Interviewer: The target is the bacterial Death-on-curing protein, with this sequence: MIEPEWILPSLVETIHQEQIDEHGGLAGVRDAGLLDSALARPRQLFSFGDPDLCDLAAAYAFGLARNHPFLDGNKRTAFVVCELFLVINKASLSADDETCIKTMLALASGSMTEQAYADWLRSVTRLVP

The starting minibinder is: MKGMFAVFEEMLAVRFNGTEEAKEEFERKALEVLGLEGSEDSIEALKEKVEEAEAEGDETLRQFTKIVLPYLEYLKSQ

Computed backbone of the complex, before any changes:
């Protein structure tokens, strides 16, 4: 695949801050190293694997939800960043809110693997011409 | 830049409820946040904003407009 447009770390932190401002919770980075690792995960998969866009979006979601780099809002941030990565790379996710919430909870808790999350994304994502 | 998340929320809302009203609200909010209210050609205005952000070195603004632009192009192609 052609190298995708990556979500800037500064945009991730902006998203986190704004959603905490709107929804409440503690703002801020809990572990800067785990944040760096989470945001590096998709680029590493691209470099050393053969991913598609959904594999890369799932890597964002997995890294943010499982590494828990922020004090609060890790799941919401993970989902938004995942979806924005698809959008900036001309893909559109077409699943209802309830399903999006359930799969993110499953990913974060460990009951859904990163691969299973990528497969789910693939089943509900369409490329935009 | 204040309001980026609100634009992303509207964009995501169009995913669930793709009425013409939802698409218009997304466009209106995106243009408002970018200071492009009243543009007759929102696609062209956004393209110019991407170029402006690149020239100024404002990477966050550049990426924000590069997320919004292709989504709006998609919606208008429906």
């Amino acid at each position: 695949m052609i190298e995708p447009e990556w979500i800037l770390p500064s945009l991730v932190e902006t998203i986190h801050q704004e959603q905490i401002d709107e929804h409440g919770g503690l703002a801020g980075v809990r572990d800067a190293g785990l944040l760096d690792s989470a945001l590096a995960r998709p680029r590493q998969l691209f470099s050393f694997g053969d991913p598609d866009l959904c594999d890369l979006a799932a890597a964002y979601a997995f890294g943010l939800a499982r590494n828990h780099p922020f004090l609060d809002g890790n799941k919401r941030t993970a989902f938004v960043v995942c979806e924005l990565f698809l959008v900036i790379n001309k893909a559109s996710l077409s699943a209802d809110d309830e399903t999006c919430i359930k799969t993110m909870l499953a990913l974060a808790s460990g009951s859904m693997t990163e691969q299973a999350y990528a497969d789910w994304l693939r089943s509900v994502t369409r490329l935009v011409p | 830049m204040k309001g980026m998340f609100a634009v992303f929320e509207e964009m995501l809302a169009v995913r669930f409820n793709g009425t013409e009203e939802a698409k218009e609200e997304f466009e209106r909010k995106a243009l408002e946040v970018l200071g492009l209210e009243g543009s007759e050609d929102s696609i062209e205005a956004l393209k110019e904003k991407v170029e402006e952000a690149e020239a100024e070195g404002d990477e966050t603004l550049r990426q924000f407009t590069k997320i919004v632009l292709p989504y709006l192009e998609y919606l208008k192609s429906q």

All structures and binding outcomes discussed here are computed, not measured.

Is the binder predicted to bind worse after T60S than at the start?

Designer: Yes, it is predicted to bind worse. T60, in the binder's helix 4, hydrogen-bonds to target S10 and rests against target L11. Serine keeps the hydroxyl but lacks the methyl group, so it may cover L11 less well, though the mutant has no reliable pose to confirm that. The start remains the running best.

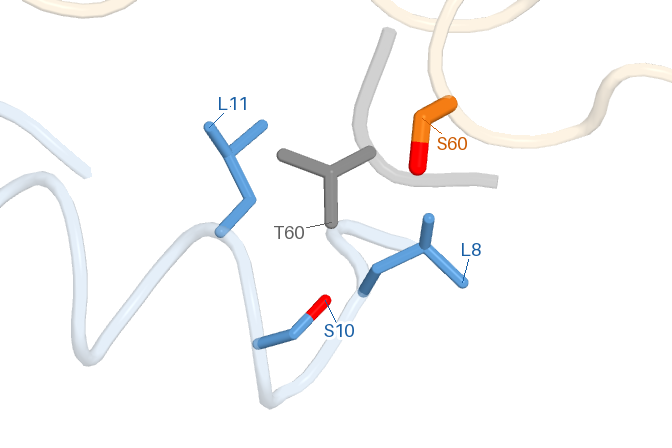
T60S, with the old side chain in gray, the new one in orange, and target L8, S10 and L11 in blue. Here and below, any dashes link polar atoms that lie close in one sampled model; only those that persist from model to model count as bonds in the text.

Interviewer: Does the binder attach better after Y74F?

Designer: No, it is expected to attach less well. Y74 in helix 4 lies against target V128. Phenylalanine removes only the hydroxyl, but the mutant cannot be placed with confidence, and the original contact doesn't explain the loss. Tyrosine stays.

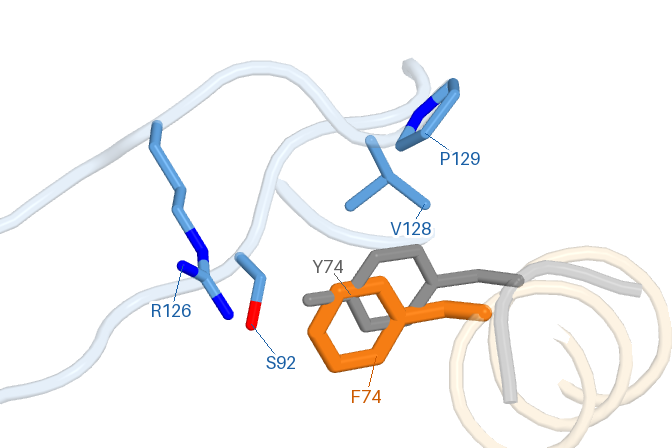
Y74F beside target S92, R126, V128 and P129.

Interviewer: Does R15W+R62K improve affinity?

Designer: No, predicted affinity drops. R15, in a binder loop, forms a salt bridge with target E83, touches L93 and S94, and hydrogen-bonds to the A95 backbone. Binder R62, in helix 4, pairs with target E5. Tryptophan removes a positive charge, while lysine keeps one with less reach. The new pose is uncertain and neither mutation can be blamed separately. Both are dropped.

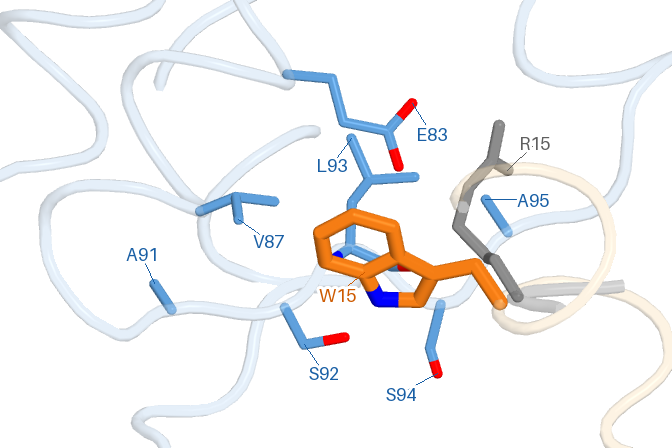
R15W laid onto the earlier design's pose, near target E83, L93, S94 and A95.

Interviewer: Is M11L a worse binder than the running best?

Designer: Yes, its modelled binding is worse. M11 in helix 1 leans on target V87. Leucine is also hydrophobic, but its branched shape may fit less easily than flexible methionine. Without a dependable pose, that is only an inference. The starting design still leads.

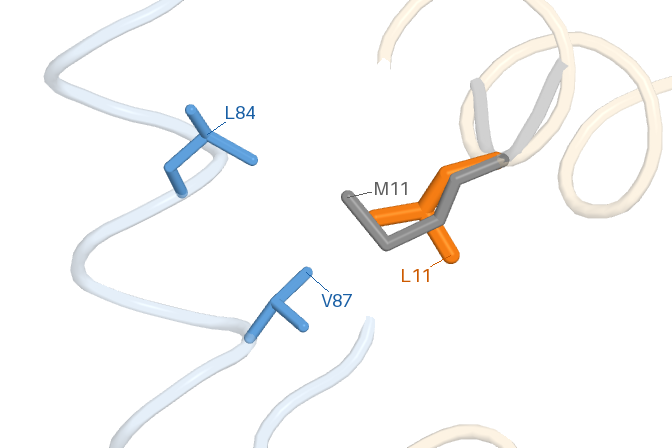
M11L with target L84 and V87.

Interviewer: With T60L, does the binder attach better than before?

Designer: Yes, it is predicted to attach better. Leucine gives up the hydrogen bond to target S10 and keeps the contact with L11, while binder F16 slips off target A95. Given the serine result, nonpolar bulk against L11 seems more valuable than a hydroxyl. T60L becomes the running best.

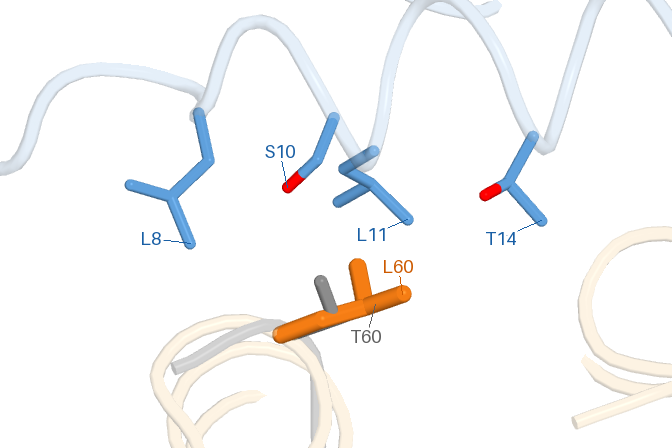
T60L facing target L8, S10, L11 and T14.

Interviewer: Does adding K2A raise affinity?

Designer: No, computed affinity is steady. K2, in the binder's opening loop, only grazes target E18 and D21, and alanine still brushes E18. Binder F16 regains target A95. The lysine's charge apparently contributes little, and K2A is not carried forward.

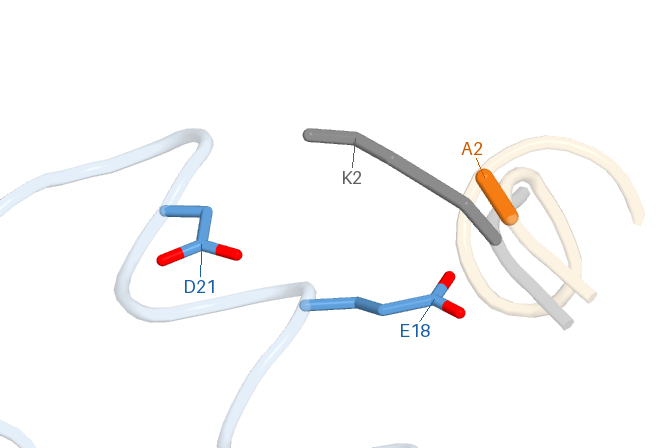
K2A near target E18 and D21.

Interviewer: Does F5L bind worse than the running best?

Designer: No, it is predicted to bind better. F5 in helix 1 contacts target E18, Q19, E22 and V80. Leucine keeps all but E22, along with the backbone hydrogen bond to E18. Elsewhere, binder F16 recovers target A95, and binder K66 loses its salt bridge to target E5. These exchanges offer no clear reason for the gain. F5L joins T60L in the running best.

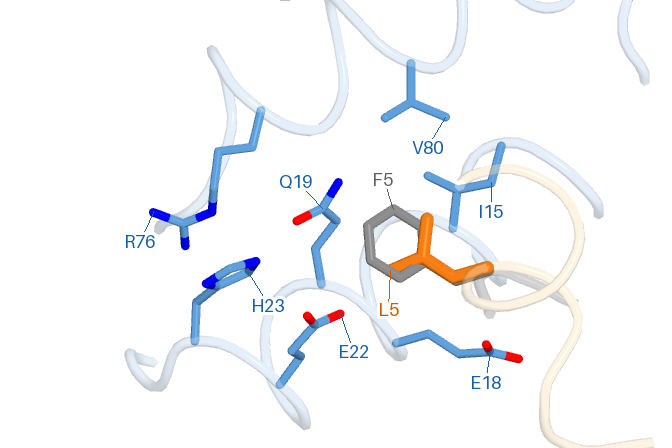
F5L among target E18, Q19, E22 and V80.

Interviewer: Is attachment better after Q63M?

Designer: No, predicted attachment is far weaker. Q63 in helix 4 hydrogen-bonds to the target backbone at W6 and L8, nestling among I7, L8, L11 and I88. Methionine is similar in length but has no amide to make those bonds. That probably accounts for the loss, although the mutant's placement is unresolved. Glutamine stays.

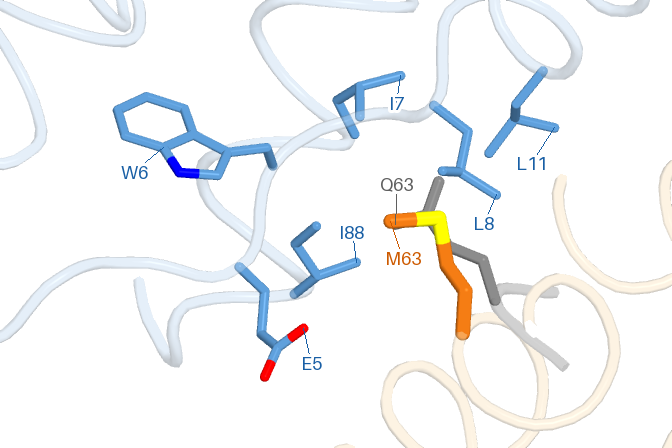
Q63M with target W6, I7, L8, L11 and I88.

Interviewer: Does G3K improve affinity for the target?

Designer: No, modelled affinity falls sharply. G3, in the loop before helix 1, hydrogen-bonds to target E18 through its backbone. Glycine allows conformations and close approaches that lysine may not, even with an acidic partner nearby. No trustworthy pose emerges to check this, and G3K is set aside.

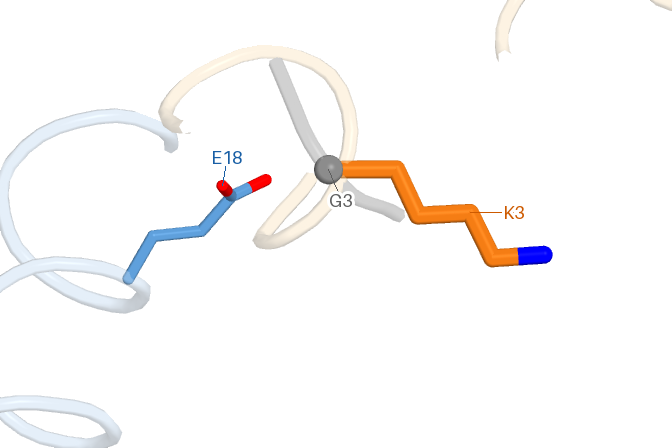
G3K laid onto the earlier design's pose, beside target E18.

Interviewer: Is binding worse with E9H than in the running best?

Designer: Yes, it is predicted to be far worse. E9 in helix 1 sits near target E22, another negative charge. Histidine replaces that pairing with a hydrogen bond, but binder L5 loses target Q19 and V80, and binder F8 loses target I15. The local gain may come at the expense of how the helix sits. E9 is retained.

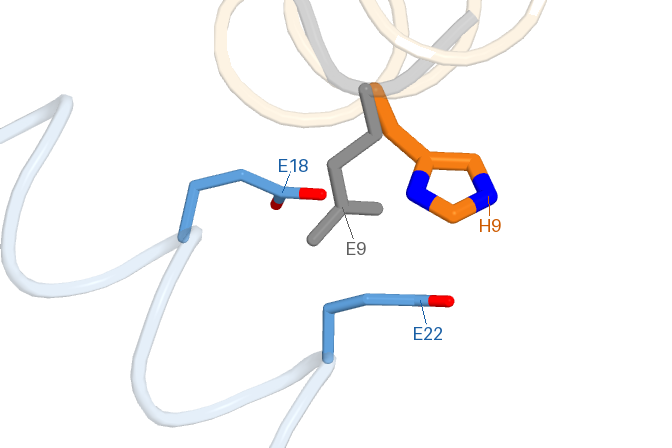
E9H, with the old binder laid onto the new pose, near target E18 and E22.

Interviewer: Does L12R+Q63M make the binder attach better?

Designer: No, it is expected to attach much less well. L12 in helix 1 touches target E83. Arginine there forms salt bridges with target E83 and D97, contacts F79 and hydrogen-bonds to the A95 backbone. Binder M63 lies against target L8, L11 and I88 without glutamine's backbone bonds. Binder G3 also loses its bond to target E18, and binder F8 leaves target L11 and I15. Q63M alone is already very damaging, so arginine's own effect is unclear. Neither is kept.

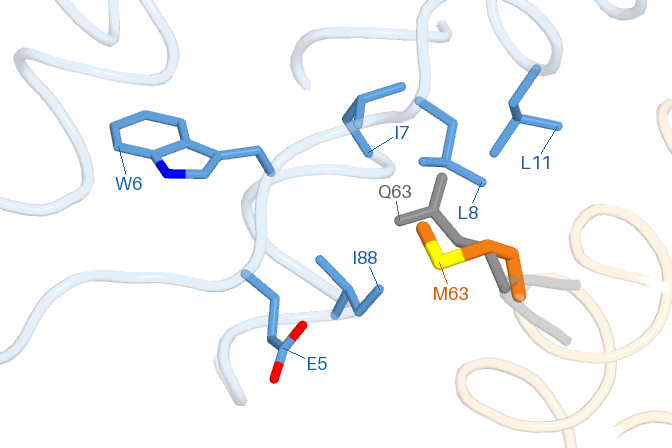
Q63M in the double mutant, with target W6, L8, L11 and I88.

Interviewer: Does affinity improve with P70N?

Designer: Yes, predicted affinity improves greatly. P70 in helix 4 has no lasting contact with the target. Asparagine hydrogen-bonds to the target backbone at V87 and I88 and rests on V87. Binder M11 gains target L84, and binder R15 gains target F79 and L93. In exchange, binder G3, L5 and F8 lose target E18, V80 and L11, respectively. The new bonds probably help, and removing proline may also relax the helix. P70N enters the running best.

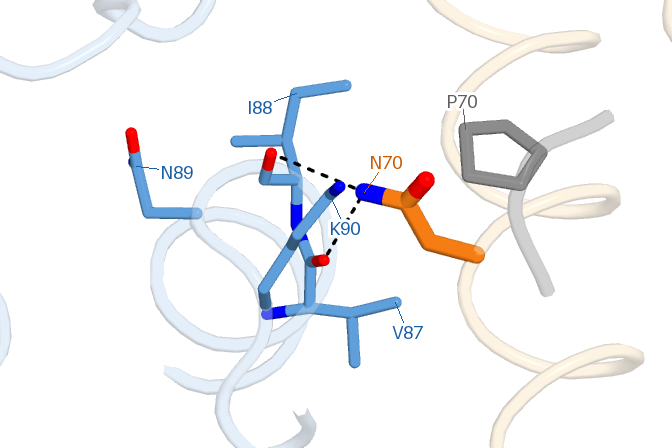
P70N alongside target V87, I88, N89 and K90.

Interviewer: Is L60S a worse binder than that running best?

Designer: Yes, computed binding is worse. Serine restores the hydrogen bond to target S10 but surrenders L11. Binder M4 picks up target L11 and T14 while losing its bond to E18, binder Q63 gains target I88, and binder F8 loses target I15. Again, covering L11 from position 60 appears to matter more than bonding to S10. Leucine stays.

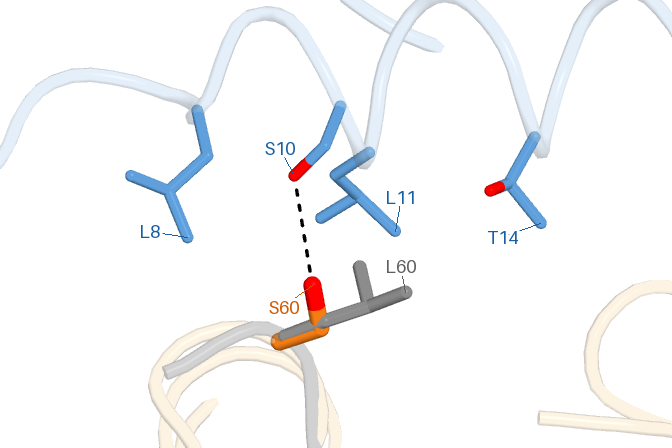
L60S facing target L8, S10, L11 and T14.

Interviewer: Does the binder attach better with Q63W?

Designer: No, modelled attachment is far weaker. Tryptophan keeps the bond to the target's W6 backbone and adds contacts with L84 and I88, but loses the hydrogen bonds to E5 and the L8 backbone. Binder M4 trades its bond to target E18 for contact with L11, binder K66 regains target E5, and binder M11 loses target L84. Extra bulk seems a poor substitute for glutamine's amide, which can both donate and accept hydrogen bonds. Q63 remains.

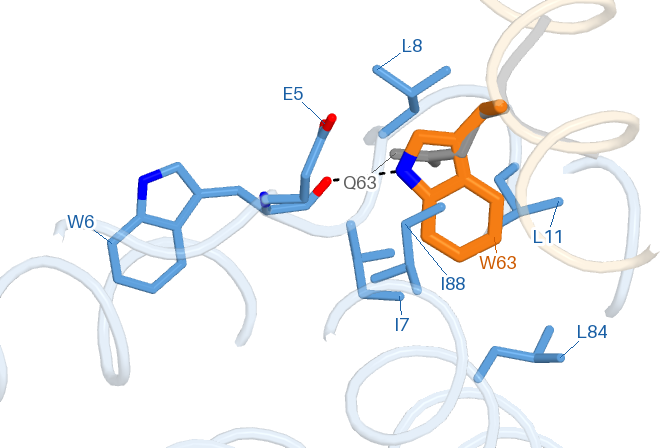
Q63W among target E5, W6, L8, L84 and I88.

Interviewer: Does Y71R increase affinity?

Designer: No, predicted affinity is about the same. Y71 in helix 4 sits against target V87, whereas arginine hydrogen-bonds to target S92. One interaction may offset the other, and the running best is unchanged.

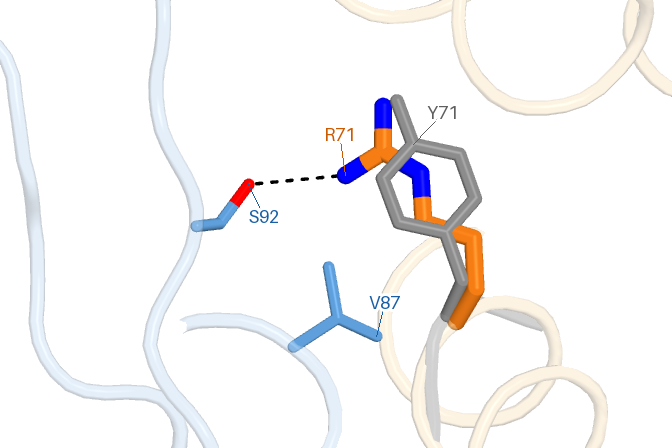
Y71R with target V87 and S92.

Interviewer: Does L5Y+L12Q bind worse than the running best?

Designer: No, it is predicted to bind better. Tyrosine keeps leucine's contacts with target E18 and Q19, reaches H23 and R76, and hydrogen-bonds to H23. Binder L12 by now only skims target F79, E83 and D97, while glutamine settles against D97 and hydrogen-bonds to it. Binder G3 recovers its bond to target E18, and binder F8 and M11 gain target V80 and E83, respectively. Both new side chains plausibly suit their polar surroundings, but the credit cannot be divided. Both are kept.

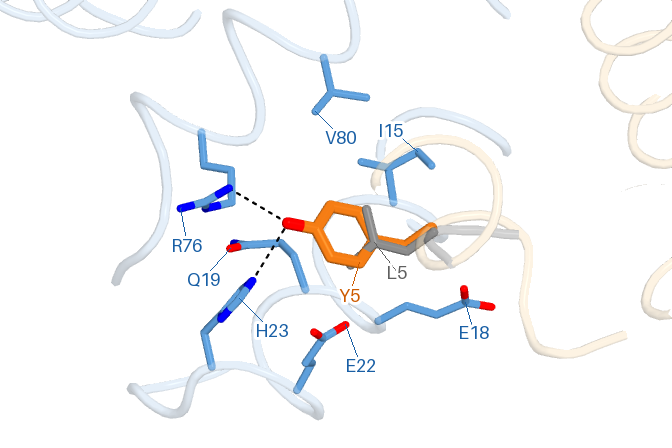
L5Y among target E18, Q19, H23 and R76.

Interviewer: Which design is best overall?

Designer: The one carrying F5Y+L12Q+T60L+P70N relative to the start. It is predicted to bind far better, with a confidently modelled interface. Its sequence is: MKGMYAVFEEMQAVRFNGTEEAKEEFERKALEVLGLEGSEDSIEALKEKVEEAEAEGDELLRQFTKIVLNYLEYLKSQ

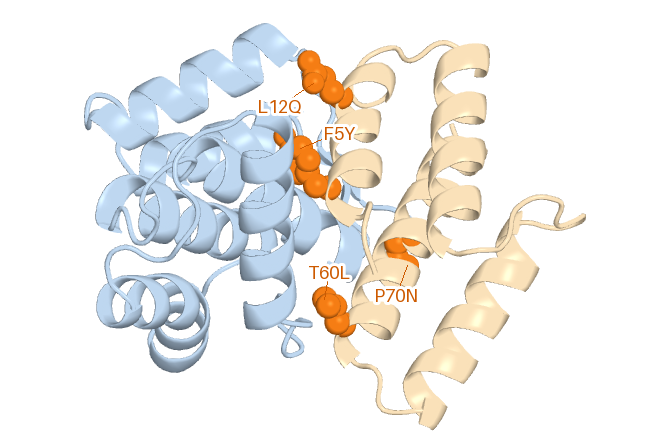
The final complex, with the target in pale blue, the binder in pale orange, and side chains that differ from the start as orange spheres.

Interviewer: What does this target want from a binder?

Designer: On the binder's helix 4, the predictions favor amide side chains that bond to the target's backbone: Q63 to W6 and L8, and N70 to V87 and I88. Around them they favor leucine at 60 against target L11 and tyrosine at 74 against target V128. Position 71 accepts tyrosine or arginine.

On helix 1, the best design sets hydrophobic F8 and M11 against target L84, with methionine preferred to leucine at 11. Binder Y5 and Q12, supported only as a pair, offer hydrogen bonds to target H23 and D97. Binder R15 and R62, likewise changed only together, supply positive charges opposite target E83, D97 and E5.

The predictions argue against serine at 60, methionine or tryptophan at 63, proline at 70 and lysine in place of G3. They also disfavor histidine at 9, where an attractive new hydrogen bond comes with lost packing nearby.